Designing a minibinder against peptide deformylase

The target is bacterial peptide deformylase: MSQSILTVPHDTLRKKSLPIDRLTPDIQAKVQDLLDSMIAAHDPEGVGLSFPQIGVNLRGFVTYLEKRMKVYLNPIILDMSEEKTLGGIPDRPTLEGCLSIPWLYGPVWRSKKIKIEAIDEHGTHFTKTLTSFPARLFLHEFDHLEGILFTDYTLRDQLPLYLLDRENDKFVQIADPSAVIKW

The starting binder is: MSRMELLEAIAKEVLEAAKEIFPEAKVEALKGKMSYITYIRLRAGDFAIELFYVDREGVGKLRLTIFPKNPEDPKIVELERRSRAIVARNRQ

Nothing here is measured; every structure and outcome is a computed prediction.

Trial 1. Is binding lost with the binder mutation Y36F?

Prediction: Yes, binding declines, and the starting design remains the incumbent, the best so far and the basis for the next trial. From a binder loop, Tyr36 rests against target Lys16 and Glu146 and hydrogen bonds to Arg59 and the backbones of Ser17 and Leu145. Phenylalanine keeps the ring without the hydroxyl, and the variant cannot be placed reliably, suggesting that the hydroxyl helps anchor the loop.

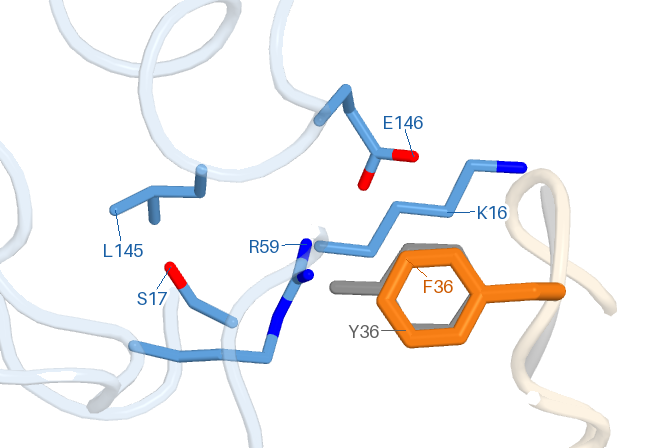
Y36F beside target Ser17, Arg59 and Leu145, with the old side chain gray, the new one orange and target residues blue. In every panel, a dashed line is a polar contact in that particular model; some don't hold up in repeat predictions, and the text doesn't count them.

Trial 2. How does a variant with Y36E and Y39A compare with the incumbent in affinity?

Prediction: It falls short and is set aside. Binder Tyr39, on the second strand, normally lies against target Ile76. Alanine removes its ring, while glutamate at 36 may be repelled by target Glu146. No dependable complex emerges, and either mutation could be responsible.

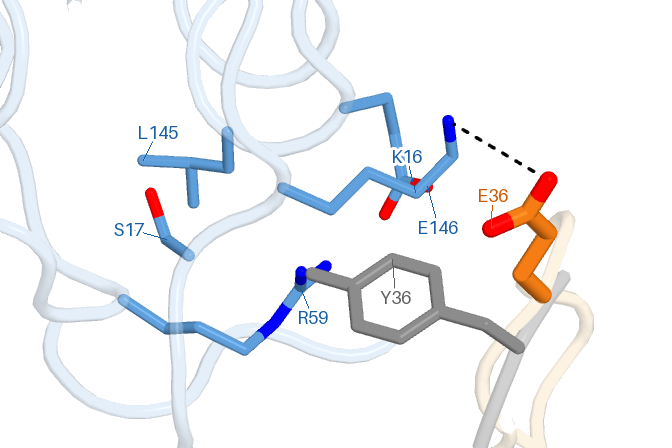
Y36E with target Lys16, Arg59 and Glu146.

Trial 3. Is binding to the target diminished in the M34E variant?

Prediction: Yes, it is diminished, so the incumbent stays. Met34, on the binder's first strand, touches target Ile76 and Phe142. A charged group probably suits these oily neighbors poorly, although the variant's placement is uncertain.

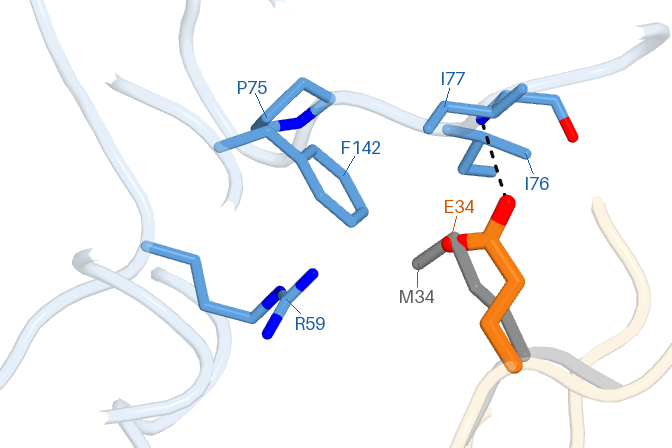
M34E with target Arg59, Ile76 and Phe142.

Trial 4. Would you expect T65S to improve, impair or maintain binding?

Prediction: It likely improves binding greatly, and the variant becomes the incumbent. Thr65, on the binder's fourth strand, sits against target Asp21. Serine keeps that contact and adds a hydrogen bond to the backbone of target Ile20, perhaps because shedding the methyl group lets the hydroxyl turn toward it. Elsewhere, binder Arg43 replaces Arg41 and Ala48 against target His125, and binder Leu30 eases away from target Leu78.

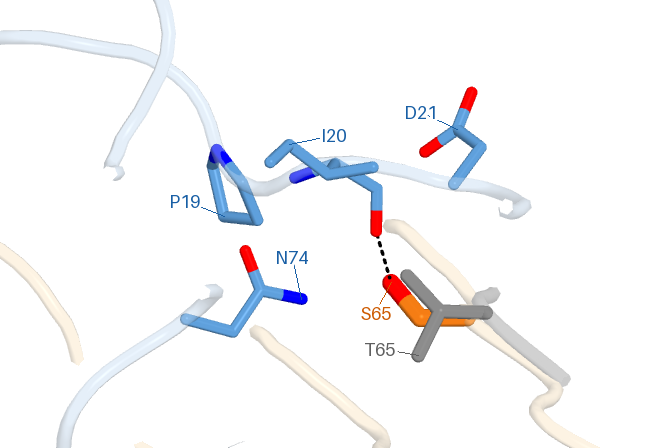
T65S with target Ile20, Asp21 and Asn74.

Trial 5. Is binding lost with L30F?

Prediction: No, it is roughly preserved, but the mutation is not kept. Leu30, on the binder's first strand, only grazes target Leu78 and Glu117, and phenylalanine finds no lasting contact, so little seems to be at stake. Binder Phe67 also loses touch with target Ile20 and Gly123, at no evident cost.

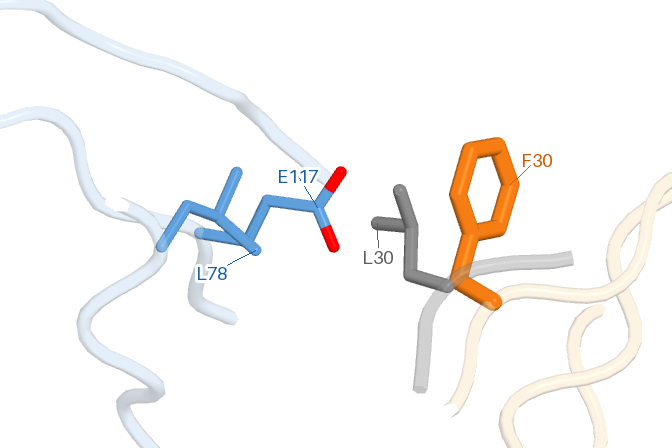
L30F with target Leu78 and Glu117.

Trial 6. How does the affinity of the I37T variant compare with the incumbent's?

Prediction: It falls far short and is dropped. Ile37, on the binder's second strand, leans on target Arg59. Threonine is also branched but smaller and polar, and may cover the arginine's hydrocarbon stem less well. There is no trustworthy model of the variant complex to confirm this.

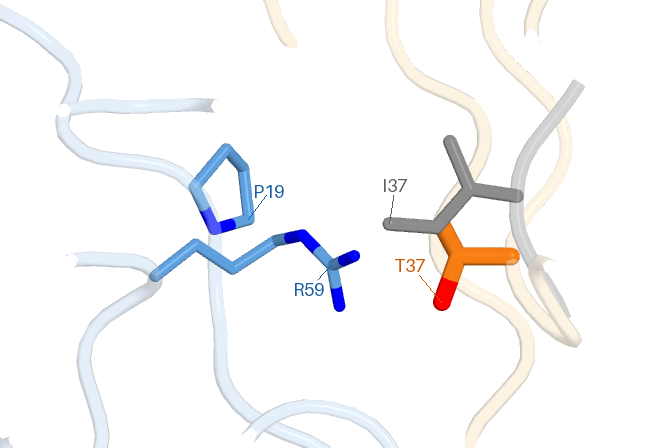
I37T with target Pro19 and Arg59.

Trial 7. Is binding diminished in the variant carrying Y36R and I66L?

Prediction: Yes, greatly, and the incumbent stands. Arginine at binder position 36 would bring positive charge near target Lys16 and Arg59. Binder Ile66, on the fourth strand, shares a backbone-to-backbone hydrogen bond with target Asp21, which leucine could in principle keep. The bound arrangement is unresolved, and the two effects cannot be separated.

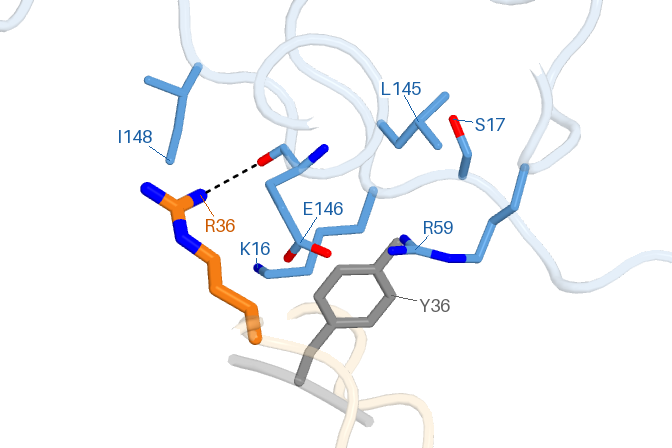
Y36R with target Lys16, Arg59, Glu146 and Ile148.

Trial 8. Does Y36R paired with I66V improve, impair or maintain binding?

Prediction: It likely impairs binding severely, and neither mutation is kept. Valine preserves isoleucine's branching near the backbone, yet the binder again finds no convincing placement. Suspicion falls on the shared replacement of its Tyr36, though arginine is not tested alone.

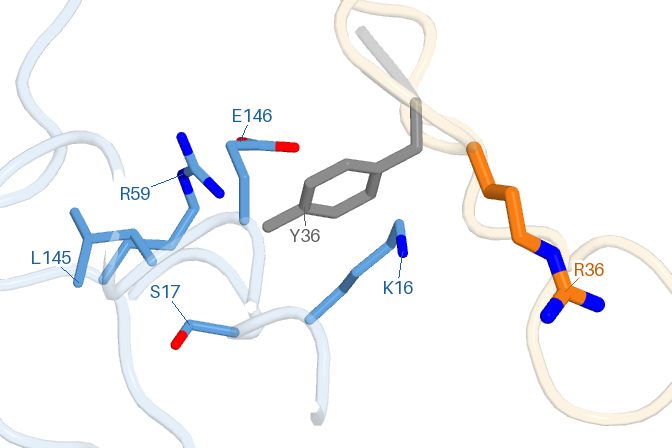
Y36R with target Lys16, Ser17 and Arg59.

Trial 9. Is binding lost with Y36N and I66F together?

Prediction: No, it is about the same, and the incumbent stays. Binder Asn36 retains only the contact with target Lys16, while binder Phe66 keeps the backbone bond to target Asp21. That aspartate trades a salt bridge with binder Arg63 for one with Arg84, and binder Arg56 lets go of target Lys16. The mutations could both be neutral, or they could offset each other.

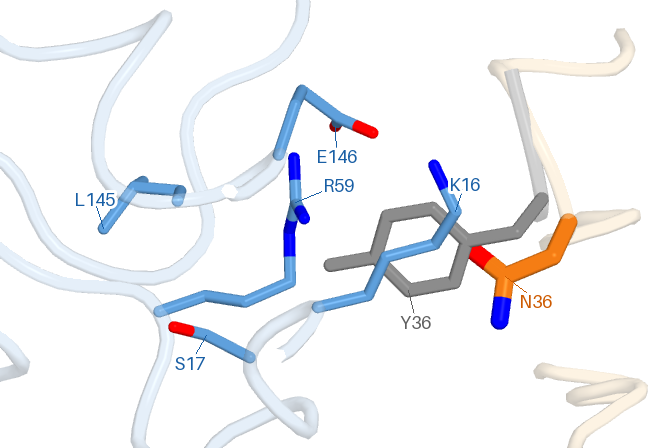
Y36N with target Lys16, Ser17 and Glu146.

Trial 10. How does Y36N alone compare with the incumbent in affinity?

Prediction: It falls short and is not carried forward. Again binder Asn36 touches only target Lys16, and binder Arg56 loses its hold on that residue. Asparagine can form hydrogen bonds but seems too short to reach tyrosine's partners. This suggests that I66F compensates for it in the previous trial.

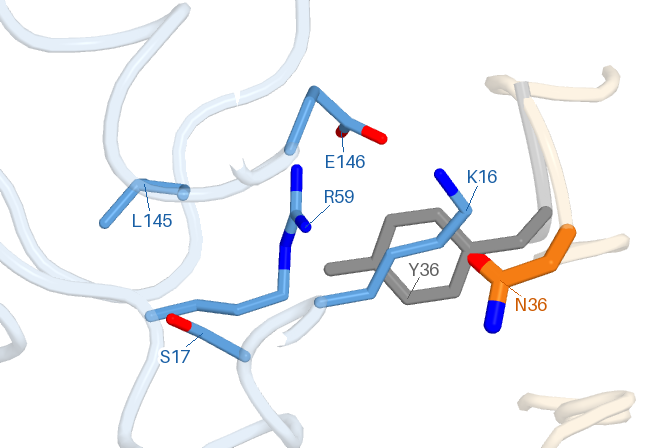
Y36N with target Lys16, Arg59 and Leu145.

Trial 11. Is binding diminished in the variant with Y36Q and R41M?

Prediction: Yes, sharply, so the incumbent holds. Binder Gln36 keeps only the contact with target Lys16. On the binder's second strand, Arg41 forms a salt bridge with target Glu117 and a hydrogen bond to the Asn74 backbone; methionine gives up both and retains just the packing against target Ile76. Binder Arg56 and Phe67 also lose contacts. Missing polar bonds at either mutated site could contribute.

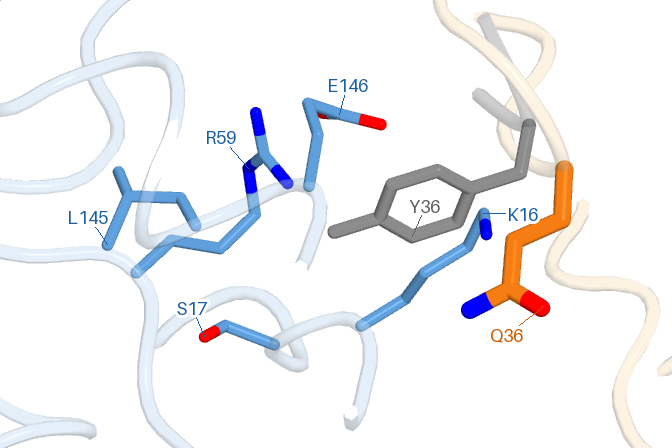
Y36Q with target Lys16, Ser17 and Arg59.

Trial 12. Would you estimate that E50P improves, impairs or maintains binding?

Prediction: It likely impairs binding and is discarded. Glu50, on the binder's third strand, hydrogen bonds to target Asn74. Proline makes no lasting contact and, lacking a backbone NH, may distort the strand. The binder shifts: its Leu30 and Lys33 meet target Ile76 and Ile77 respectively, while its Met34 leaves target Ile76 and Phe142 and its Tyr36 loses the bond to target Arg59.

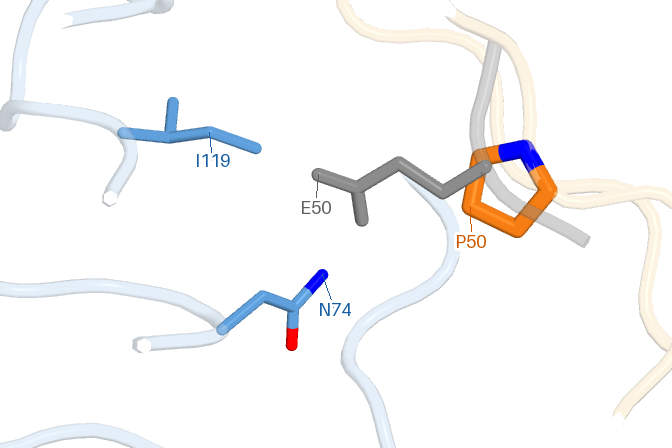
E50P with target Asn74 and Ile119.

Trial 13. Is binding lost with I66F alone?

Prediction: No, it is gained, and this variant becomes the incumbent. Binder position 66 makes the same backbone hydrogen bond with target Asp21 before and after, so the contacts do not explain the gain. It does agree with the compensation inferred from trials 9 and 10.

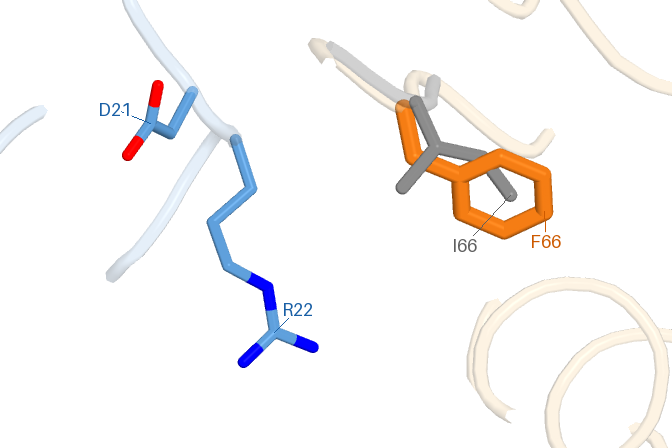
I66F with target Asp21 and Arg22.

Trial 14. How does the Y36H variant compare in affinity with this new incumbent?

Prediction: It falls far short, so tyrosine stays. Binder His36 still touches target Lys16 and hydrogen bonds to the Ser17 backbone, and it adds a bond to Glu146. However, the bonds to target Leu145 and Arg59 disappear, as do those from binder Arg56 to target Lys16 and Asn57. A smaller polar ring apparently cannot reproduce tyrosine's reach and geometry.

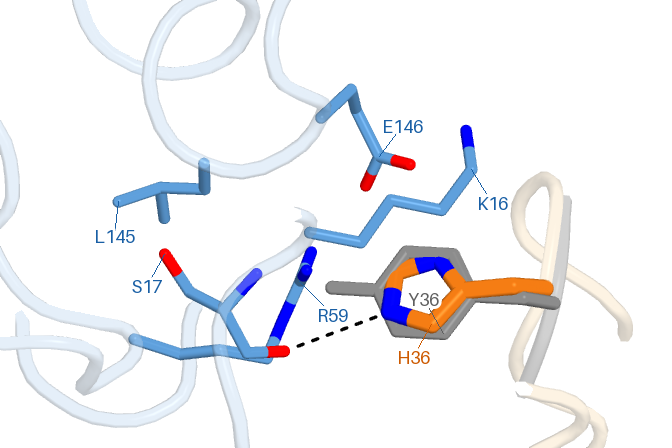
Y36H with target Ser17, Arg59, Leu145 and Glu146.

Trial 15. Is binding to the target diminished in the F52W variant?

Prediction: No, it is enhanced, and the variant takes over as incumbent. Phe52, on the binder's third strand, rests on target Pro19. Tryptophan keeps this contact and also reaches target Asn74 and Ile76, so its larger ring probably fills space that phenylalanine leaves open.

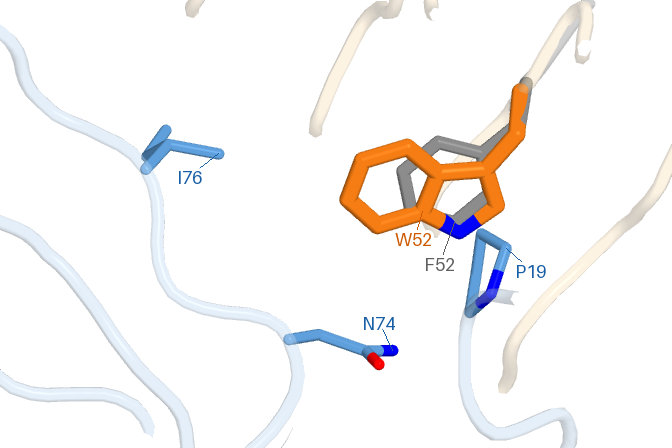
F52W with target Pro19, Asn74 and Ile76.

Trial 16. Do L30V and P68A together improve, impair or maintain binding?

Prediction: They likely improve it, and both are kept. Binder Val30 settles against target Leu78, which leucine only brushes. On the binder's fourth strand, Ala68 lightly touches target His122 and Gly123, whereas proline has no consistent contact. Binder Ala48 also regains target His125. A closer fit may explain the gain, but neither mutation can be credited alone.

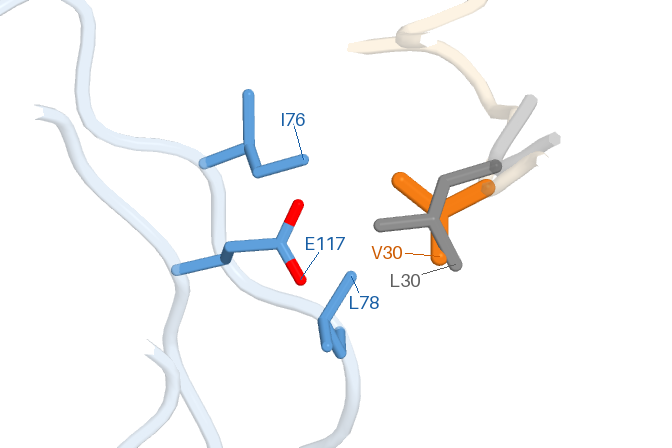
L30V with target Ile76, Leu78 and Glu117.

The best design overall carries L30V, F52W, T65S, I66F and P68A. It is predicted to bind far better than the start, and its interface is modelled with confidence.

Its sequence is: MSRMELLEAIAKEVLEAAKEIFPEAKVEAVKGKMSYITYIRLRAGDFAIELWYVDREGVGKLRLSFFAKNPEDPKIVELERRSRAIVARNRQ

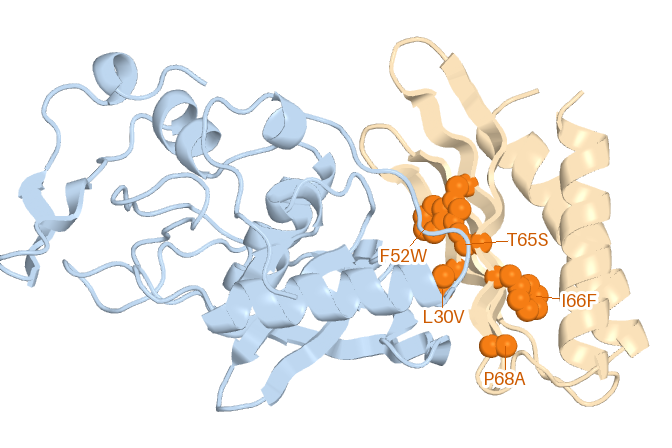
The final complex, with the target pale blue, the binder pale orange and side chains that differ from the start as orange spheres.

What does this target want from a binder? The predictions favor tyrosine at binder position 36, with its ring against target Lys16 and Glu146 and hydrogen bonds to Ser17, Leu145 and Arg59. They also favor largely nonpolar binder side chains nearby: methionine at 34 against target Ile76 and Phe142, isoleucine at 37 against Pro19 and Arg59, and a broad tryptophan at 52 spanning Pro19, Asn74 and Ile76.

On the binder's fourth strand, they favor a small serine at 65, bonding to target Ile20 and Asn74, and phenylalanine at 66, whose backbone pairs with target Asp21. Glutamate at 50 supplies another bond to target Asn74, though it is compared only with proline. Support for binder Arg41 opposite target Glu117, and for binder Tyr39, Val30 and Ala68, comes only from paired mutations.

The predictions argue against replacing the binder's Tyr36, even with a close relative, and against a negative charge at 34, a smaller polar residue at 37 or a proline in the strand at 50.